Student: The target is the ribonuclease VapC from the Terrabacteria group, with this sequence: MIYFDTSALVKLVCEEPETKALRAWMDERPTAGRATSSLARVELIRAVRHEGDAAIRLASMILVELDNVTMTFDLLDTAGALPFQLKSLDAIHLTSAMRFRGDLEAFVTYDRRLATAAHDAGLPVAAPA

The starting design is a 63-residue minibinder: SGLVSEEMLEEFKEPLEMIEAYLEMLKENNNGDDDSEEEIEFFAELAEDMREDLEFFEELAKS

The two are predicted to dock like this:
């Protein structure tokens, strides 16, 4: 399983310096499941809305193809209790990825604070570039 | 045929409803200490951001 936060998904919607490396890295892992948080819809569309309707449509298509980690009270309890200084949305991403445990092949993020917290939590952090 | 389908709107509403229910539980259990108030503020900001985005999605679904 490969988990993507919104910073990683933005690079799939918007052509950025890391986009080519990220796509190549994903193409090397064609059988791996791909997942994000059920909140990624709000985060991703909000992050790319200024790019126009084509970006919104591409973001929507990408989100349909991903598995979503369901929002539950147990997940929210864990996110609120994390020992890291994180924004609420980043804590949701970290906690959602932690649910895969040993099935998680990579936690893909380009956010430095989230990457540090994920590494300290023992997750296999990746940021292909 | 819009930018956002009705199915996407319903999928967005479900996480918001869960966060709002959790926030109400935190407020009911609030004992007034700093940790309880920080947790309420943490999820209140999330709920507000998501509510703003729901309004945005509703406008997209009308187009």
């Amino acid at each position: 399983m490969i988990y993507f936060d919104t910073s990683a998904l933005v690079k799939l919607v918007c052509e950025e310096p890391e986009t080519k490396a990220l796509r190549a890295w994903m193409d090397e892992r064609p059988t791996a499941g791909r997942a994000t948080s059920s909140l990624a819809r709000v985060e991703l569309i909000r992050a790319v809305r200024h790019e126009g309707d084509a970006a919104i449509r591409l973001a929507s298509m990408i989100l349909v193809e991903l598995d979503n980690v369901t929002m539950t009270f147990d997940l929210l309890d864990t996110a609120g209790a994390l020992p890291f200084q994180l924004k609420s949305l980043d804590a949701i991403h970290l906690t959602s990825a932690m649910r895969f445990r040993g099935d998680l092949e990579a936690f893909v993020t380009y956010d430095r604070r989230l990457a540090t917290a994920a590494h300290d939590a023992g997750l296999p952090v990746a940021a292909p570039a | 045929s819009g930018l956002v389908s009705e199915e996407m709107l319903e999928e967005f509403k479900e996480p918001l409803e869960m966060i709002e229910a959790y926030l109400e539980m935190l407020k009911e259990n609030n004992n007034g200490d700093d940790d309880s108030e920080e947790e309420i503020e943490f999820f209140a900001e999330l709920a507000e951001d998501m509510r703003e985005d729901l309004e945005f999605f509703e406008e997209l679904a009308k187009s």

How does it sit on the target?

Tutor: Every structure and every verdict on binding here comes from computation, not from measurement. The binder lays two helices against a mostly helical surface. On helix 1, Phe12 meets target Val42, while Met18, Ala21, Tyr22 and Met25 gather around target Phe73. On helix 2, Phe42, Phe43 and Leu46 cover a patch that includes target Leu76, Ser88 and Ile92. Farther along, binder Glu52 and Asp53 form salt bridges with target Arg46.

Student: Glu39, in helix 2, only grazes target Gly80. What does Glu39Asn do?

Tutor: This design outperforms the start in silico and becomes the baseline, on which further replacements are made. Asn39 still only grazes target Gly80, while binder Ile19 gains contact with target Met71. Removing a charge from an acidic stretch of the binder may help, but the contacts offer no clear explanation.

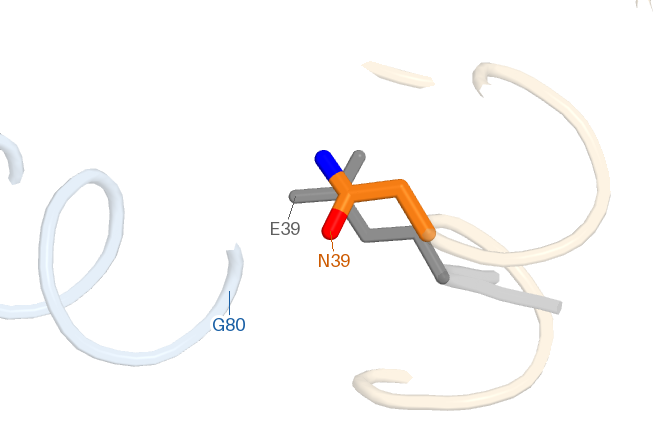
Glu39Asn beside target Gly80, with the old side chain gray, the new one orange and the target blue. The close-ups each come from a single predicted structure, whose polar contacts are dashed; a bond that most other predictions lack is treated as absent in the text.

Student: What about Ala21Trp, Phe42Gln, Phe43Ile and Asp53Trp together? Ala21 touches target Phe73, the phenylalanines cover target Ser88, Leu76 and Gly80, and Asp53 meets target Val42 and Arg46.

Tutor: The combination underperforms badly in silico, so the baseline stays. The binder cannot be placed reliably, which leaves no new contacts to interpret. Losing neighboring aromatic rings while adding bulk elsewhere could spoil the fit, but no single replacement can be blamed.

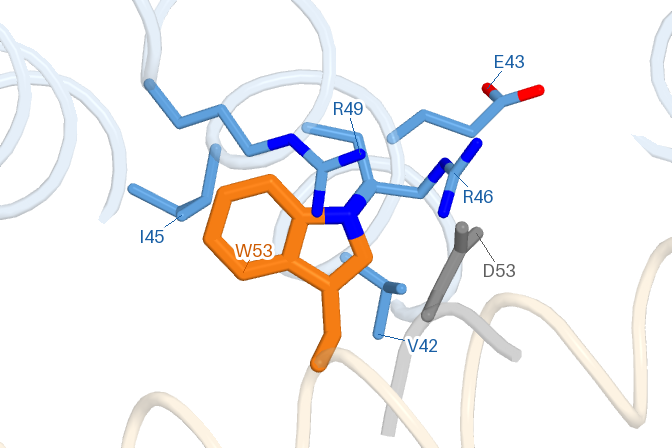
Asp53Trp with target Val42, Glu43, Ile45, Arg46 and Arg49.

Student: And Leu3Met, Glu11Gln, Met25Asp and Leu46Phe? Leu3, in a loop, touches target Asp53, Ile56 and Arg57. Glu11 pairs with target Arg41, Met25 meets target Phe73, and Leu46 covers target Ser88, Leu89 and Ile92.

Tutor: The set is predicted to be harmful and is dropped. Met3 keeps only target Asp53, Gln11 trades the salt bridge for a hydrogen bond, and Phe46 rests on target Leu39 and Leu89. Asp25 puts a charge against target Phe73, which is one plausible cost among several.

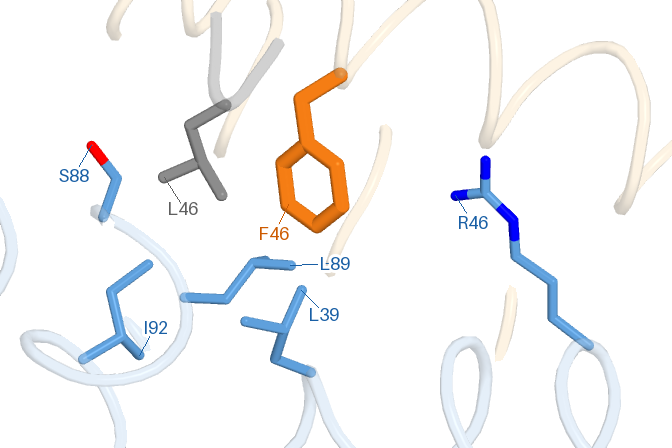
Leu46Phe with target Leu39, Arg46, Ser88, Leu89 and Ile92.

Student: What does Asp53Trp do alone, given that this aspartate lies against target Val42 and pairs with target Arg46?

Tutor: It is predicted to be harmless, but brings no gain and is not kept. Trp53 loses the salt bridge, stays against both residues and reaches target Leu89. The added packing may offset the lost charge pairing.

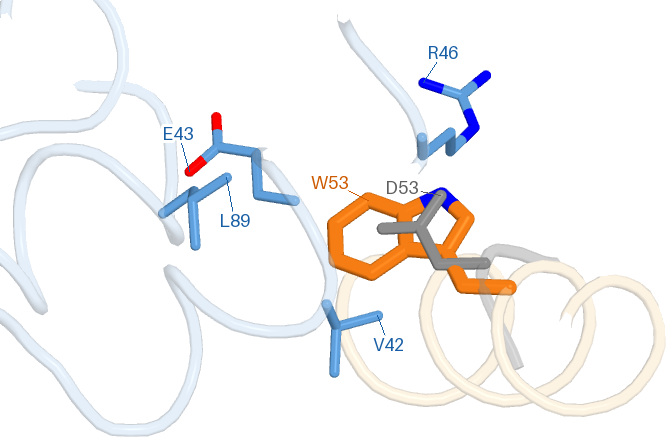
Asp53Trp with target Val42, Glu43, Arg46 and Leu89.

Student: In the baseline, Pro15 of helix 1 touches target Leu39, and Glu52 pairs with target Arg46. How do Pro15Gln and Glu52Asp fare?

Tutor: Together they are predicted to stabilize the complex, and both enter the baseline. Gln15 hydrogen-bonds to target Ser38 and the backbone of target Met71, and touches target Thr70. Asp52 has no lasting contact, and binder Met18 loses target Met71 and Thr72. Glutamine offers hydrogen bonds that proline cannot and suits a helix better, a plausible explanation, though neither replacement is tested alone.

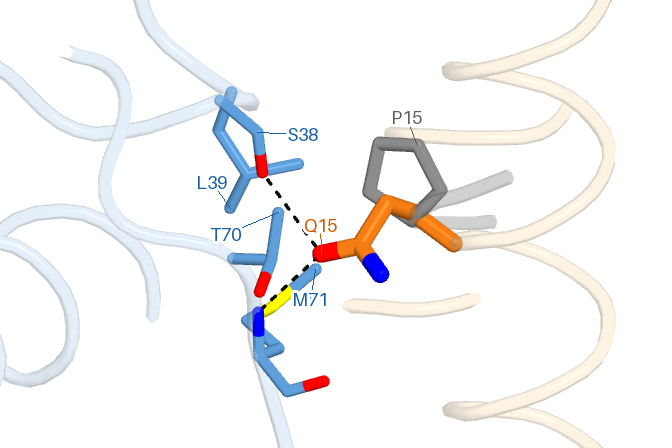
Pro15Gln with target Ser38, Leu39, Thr70 and Met71.

Student: Consider Met18Phe, Ile19Val, Leu46Phe and Phe57Ile. On the target, Met18 now touches Phe73, Ile19 touches Met71 and Leu76, Leu46 touches Ser88 and Ile92, and Phe57 touches Val42 and Ile45. What happens?

Tutor: This design outperforms the baseline in silico and takes its place. Phe18 spreads across target Met71, Thr72, Phe73 and Leu76, and Phe46 adds target Leu39. Val19 keeps only target Met71 and Ile57 only target Val42, while Gln15 loses its hydrogen bond to target Met71. The new rings may fill this largely nonpolar surface better, with the smaller side chains making room, but the credit belongs to the group.

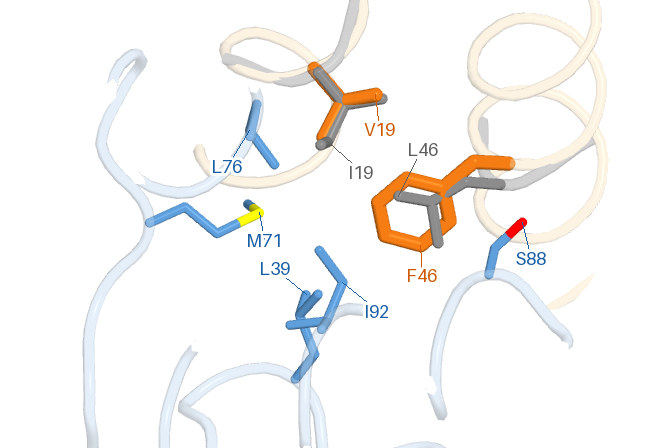
Leu46Phe and Ile19Val with target Leu39, Met71, Leu76, Ser88 and Ile92.

Student: Met8, in helix 1, lies against target Arg41 and Ile45, while Leu60, in helix 2, skims target Ile45 and Ile56. What comes of Met8Gln with Leu60Ile?

Tutor: The pair is predicted to destabilize the complex greatly and is discarded. Gln8 only brushes target Arg41 and Ser60, and Ile60 only brushes target Ile45. Thinner nonpolar cover around that target isoleucine may be responsible.

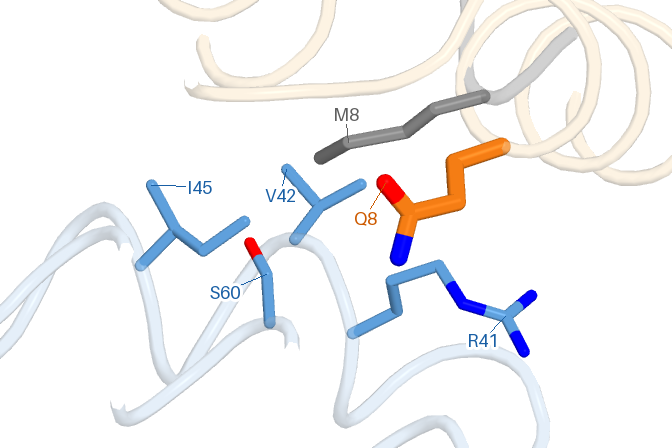
Met8Gln with target Arg41, Val42, Ile45 and Ser60.

Student: How about Phe18Gln, Tyr22Phe, Phe43Tyr and Met50Ala? Phe18 covers the patch around target Phe73, Tyr22 hydrogen-bonds to target Asp77, Phe43 meets target Leu76 and Gly80, and Met50 grazes target Leu39.

Tutor: In silico, this design underperforms by a wide margin, and nothing is kept. Gln18 hardly reaches its patch, Phe22 retains the packing without the hydrogen bonds, and Ala50 has no stable contact. Tyr43 gains hydrogen bonds to the backbone of target Leu76 and Gly80, which apparently cannot make up for the combined losses.

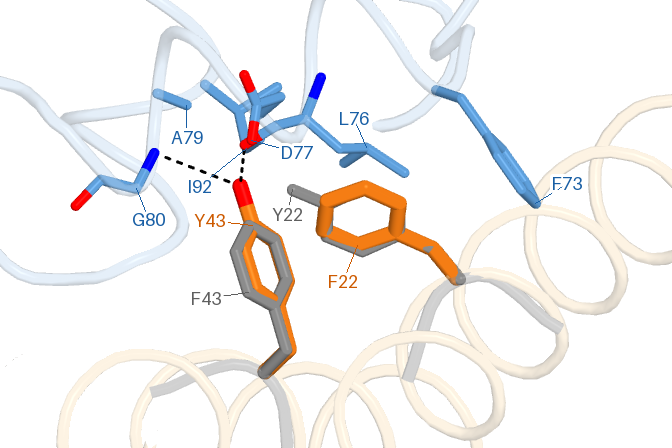
Tyr22Phe and Phe43Tyr with target Phe73, Leu76, Asp77, Ala79, Gly80 and Ile92.

Student: What follows from Phe12Tyr, Gln15His, Met25Leu and Phe42Ile? Phe12 touches target Val42, Gln15 hydrogen-bonds to the side chain and backbone of target Ser38, Met25 meets target Phe73, and Phe42 covers target Gly80 and Ser88.

Tutor: They are predicted to be very harmful, so the baseline holds. Tyr12 and Leu25 keep the same partners, but His15 loses the backbone hydrogen bond and Ile42 only skims target Ser88. A short, branched isoleucine probably cannot span what the ring does, although any of these replacements could contribute.

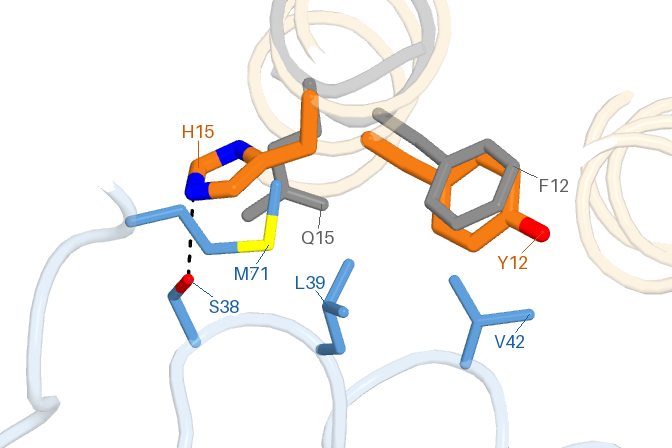
Gln15His and Phe12Tyr with target Ser38, Leu39, Val42 and Met71.

Student: Lys13, in helix 1, has no lasting contact with the target. What about Lys13Arg?

Tutor: The prediction is essentially unchanged, and lysine stays. Arg13 finds no partner either, though binder Phe46 picks up target Met71. Keeping the same charge away from the interface probably alters little.

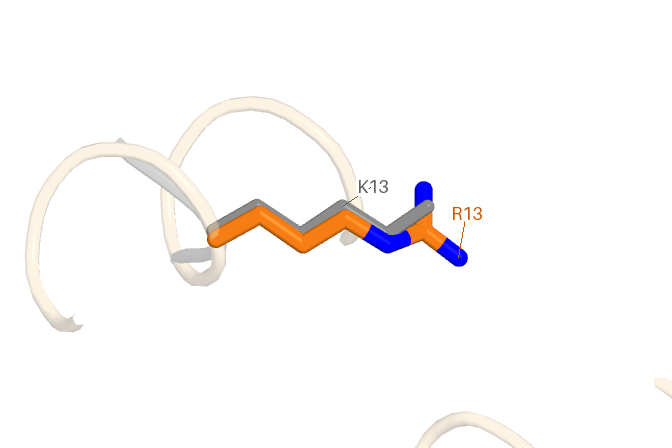
Lys13Arg, with no target residue near enough to draw.

Student: What does Met8Gln do by itself, with the methionine resting on target Arg41 and Ile45?

Tutor: It underperforms in silico and is set aside. Gln8 keeps target Arg41 but loses target Ile45, so nonpolar packing may matter in this baseline. The setback is smaller than with Leu60Ile included, suggesting that Leu60Ile adds to the cost of that pair.

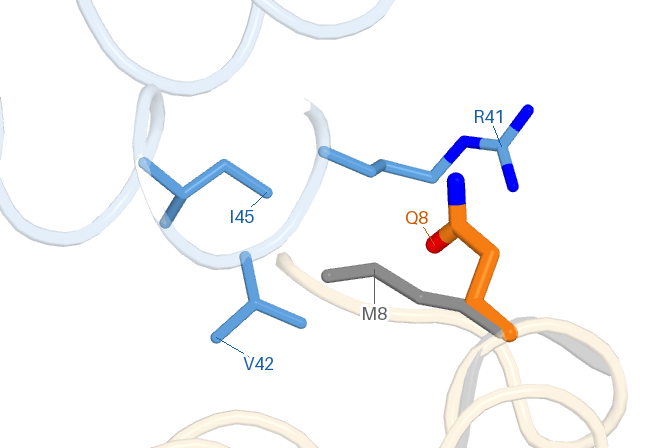
Met8Gln with target Arg41, Val42 and Ile45.

Student: And Glu24Ala, at a helix 1 position that does not engage the target?

Tutor: That is predicted to be harmless, with no benefit to carry forward. Ala24 also stays clear of the target, and both residues suit a helix, which may explain the tolerance.

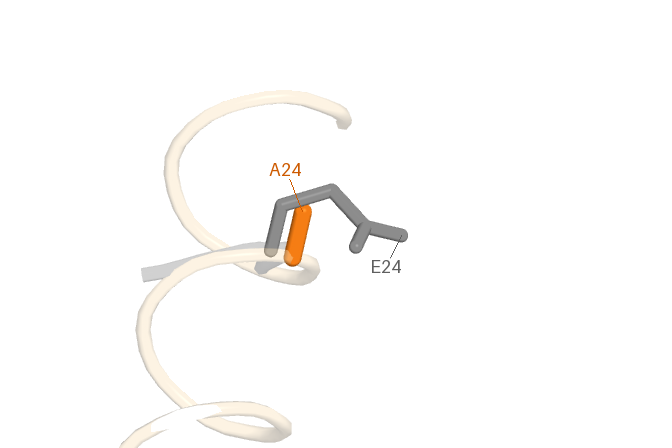
Glu24Ala, with no target residue in drawing range.

Student: Asp34, early in helix 2, also lacks a regular target partner. How does Asp34Glu fare?

Tutor: It comes out level in silico, and the baseline is retained. Glu34 gains no contact, so lengthening the acidic side chain presumably changes little that the target encounters.

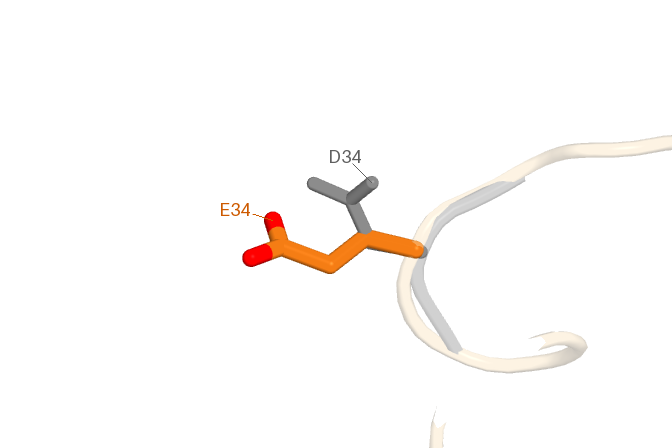
Asp34Glu, with no target residue close enough to show.

Student: What about Ala47Val? That helix 2 alanine has no persistent target contact.

Tutor: The replacement is predicted to be helpful and joins the baseline. Val47 does not engage the target either, but its neighbor Phe46 now reaches target Leu89. The extra bulk may adjust packing within the binder and position that ring better.

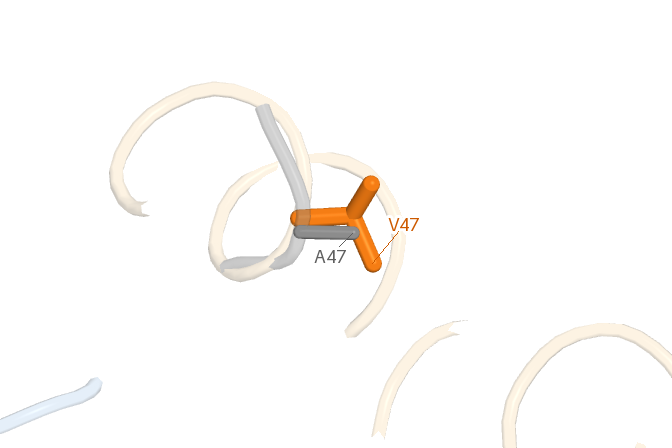
Ala47Val, with no target residue near enough to appear.

Student: Take Met8Gln, Gln15Leu, Met25Arg and Phe46Met. Met8 now touches target Arg41, Val42 and Ile45, Gln15 hydrogen-bonds to target Ser38, Met25 meets target Phe73, and Phe46 covers target Leu39, Ser88, Leu89 and Ile92. What is the result?

Tutor: This set is predicted to destabilize the complex severely and is rejected. Gln8 disengages, Leu15 packs without the hydrogen bonds, and Arg25 remains on target Phe73. Met46 loses both target leucines, and binder Val19 loses target Met71. Polar and nonpolar losses probably add up.

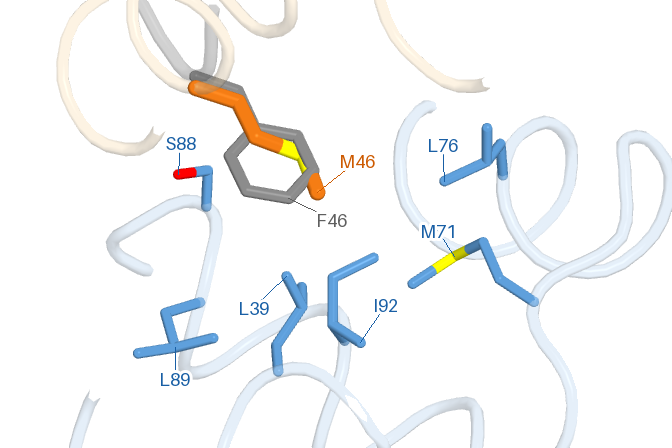
Phe46Met with target Leu39, Met71, Leu76, Ser88, Leu89 and Ile92.

Student: And Met8Gln alone on this baseline, where the methionine meets target Arg41, Val42 and Ile45?

Tutor: Here it is predicted to be harmless, though it is not adopted. Gln8 again keeps only target Arg41, so its contacts do not explain why the earlier penalty disappears. Perhaps the interface with Val47 depends less on Met8.

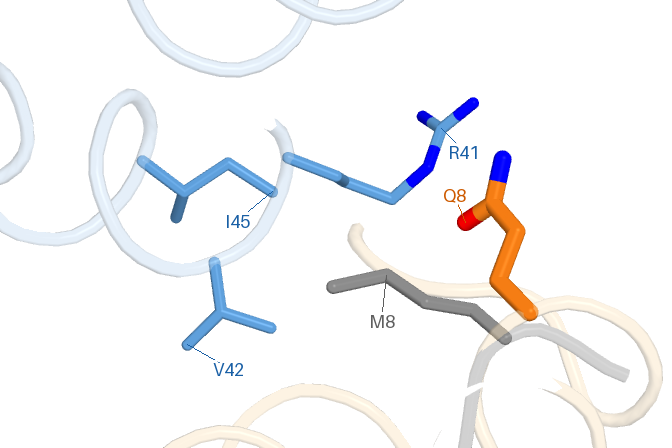
Met8Gln beside target Arg41, Val42 and Ile45.

Student: Asn31 lies in the loop between the binder's helices, without a stable target contact. What does Asn31Asp do?

Tutor: It makes no appreciable difference in silico, so asparagine remains. Asp31 stays off the target, probably leaving its charge in solvent. Binder Phe46 loses target Leu89, which cautions against explaining the Val47 gain by that contact alone.

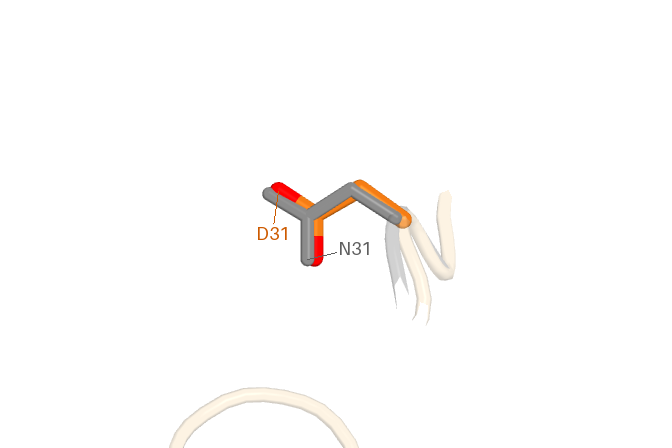
Asn31Asp, with no target residue close enough to draw.

Student: How about Met8Glu, Gln15Asp, Asp33Ser and Ile40Val? Met8 rests on target Arg41, Val42 and Ile45, and Gln15 hydrogen-bonds to target Ser38. Asp33 in the loop and Ile40 in helix 2 have no regular target partners.

Tutor: The design underperforms in silico and is not kept. Glu8 gains a salt bridge with target Arg41 but loses its nonpolar partners. Asp15 still touches target Leu39 and Met71 but no longer bonds to target Ser38, perhaps because it is shorter and lacks glutamine's amide donor. Ser33 and Val40 remain off the interface. The individual effects cannot be separated.

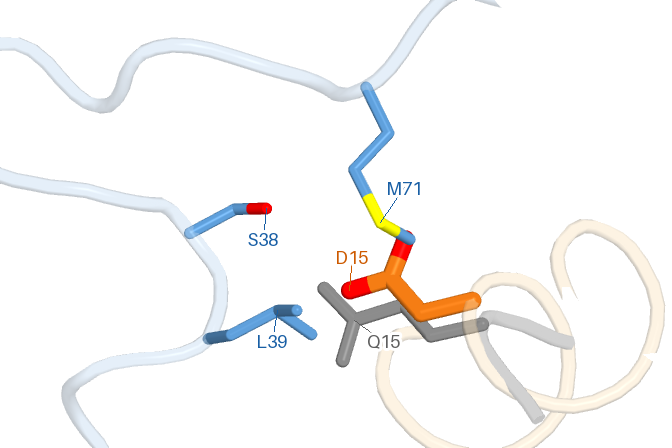
Gln15Asp with target Ser38, Leu39 and Met71.

Student: Which design is best overall?

Tutor: It is the baseline carrying Pro15Gln, Met18Phe, Ile19Val, Glu39Asn, Leu46Phe, Ala47Val, Glu52Asp and Phe57Ile: SGLVSEEMLEEFKEQLEFVEAYLEMLKENNNGDDDSEENIEFFAEFVEDMRDDLEFIEELAKS

It far outperforms the start in silico, and its interface is predicted with confidence.

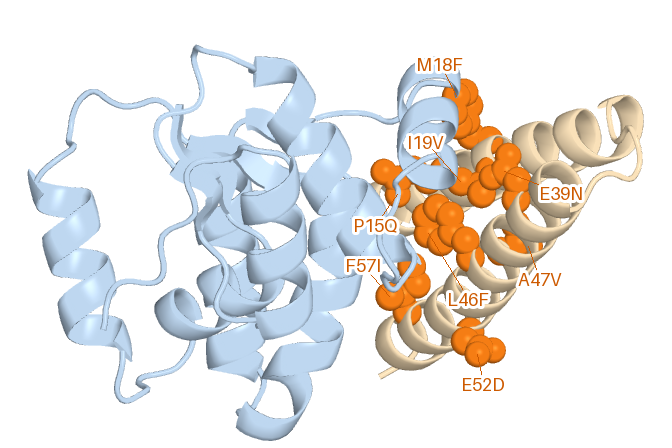
The whole final complex, with the target pale blue, the binder pale orange and the side chains that differ from the start as orange spheres.

Student: So what does this target want from a binder?

Tutor: The predictions favor a broad aromatic and nonpolar face. Phe18, Val19, Tyr22 and Met25 cover the region around target Met71, Phe73 and Leu76. Phe42, Phe43 and Phe46 extend that cover over target Gly80, Ser88, Leu89, Ile92 and Leu39, with Val47 apparently helping indirectly. Met8, Phe12, Phe56 and Ile57 surround target Val42 and Ile45, and Leu3 reaches target Ile56.

They also favor well-placed polar groups: a glutamine at binder position 15 for target Ser38, and a tyrosine at 22 for target Asp77. Binder Asp53 pairs with target Arg46, although tryptophan serves about equally where tested.

The predictions disfavor designs that remove the rings at binder positions 18, 42, 43 or 46, or give up the hydrogen bonds at 15 and 22, though that evidence comes from grouped replacements. A polar residue at position 8 is a risk that depends on the rest of the binder, so the predictions make methionine the safer choice there.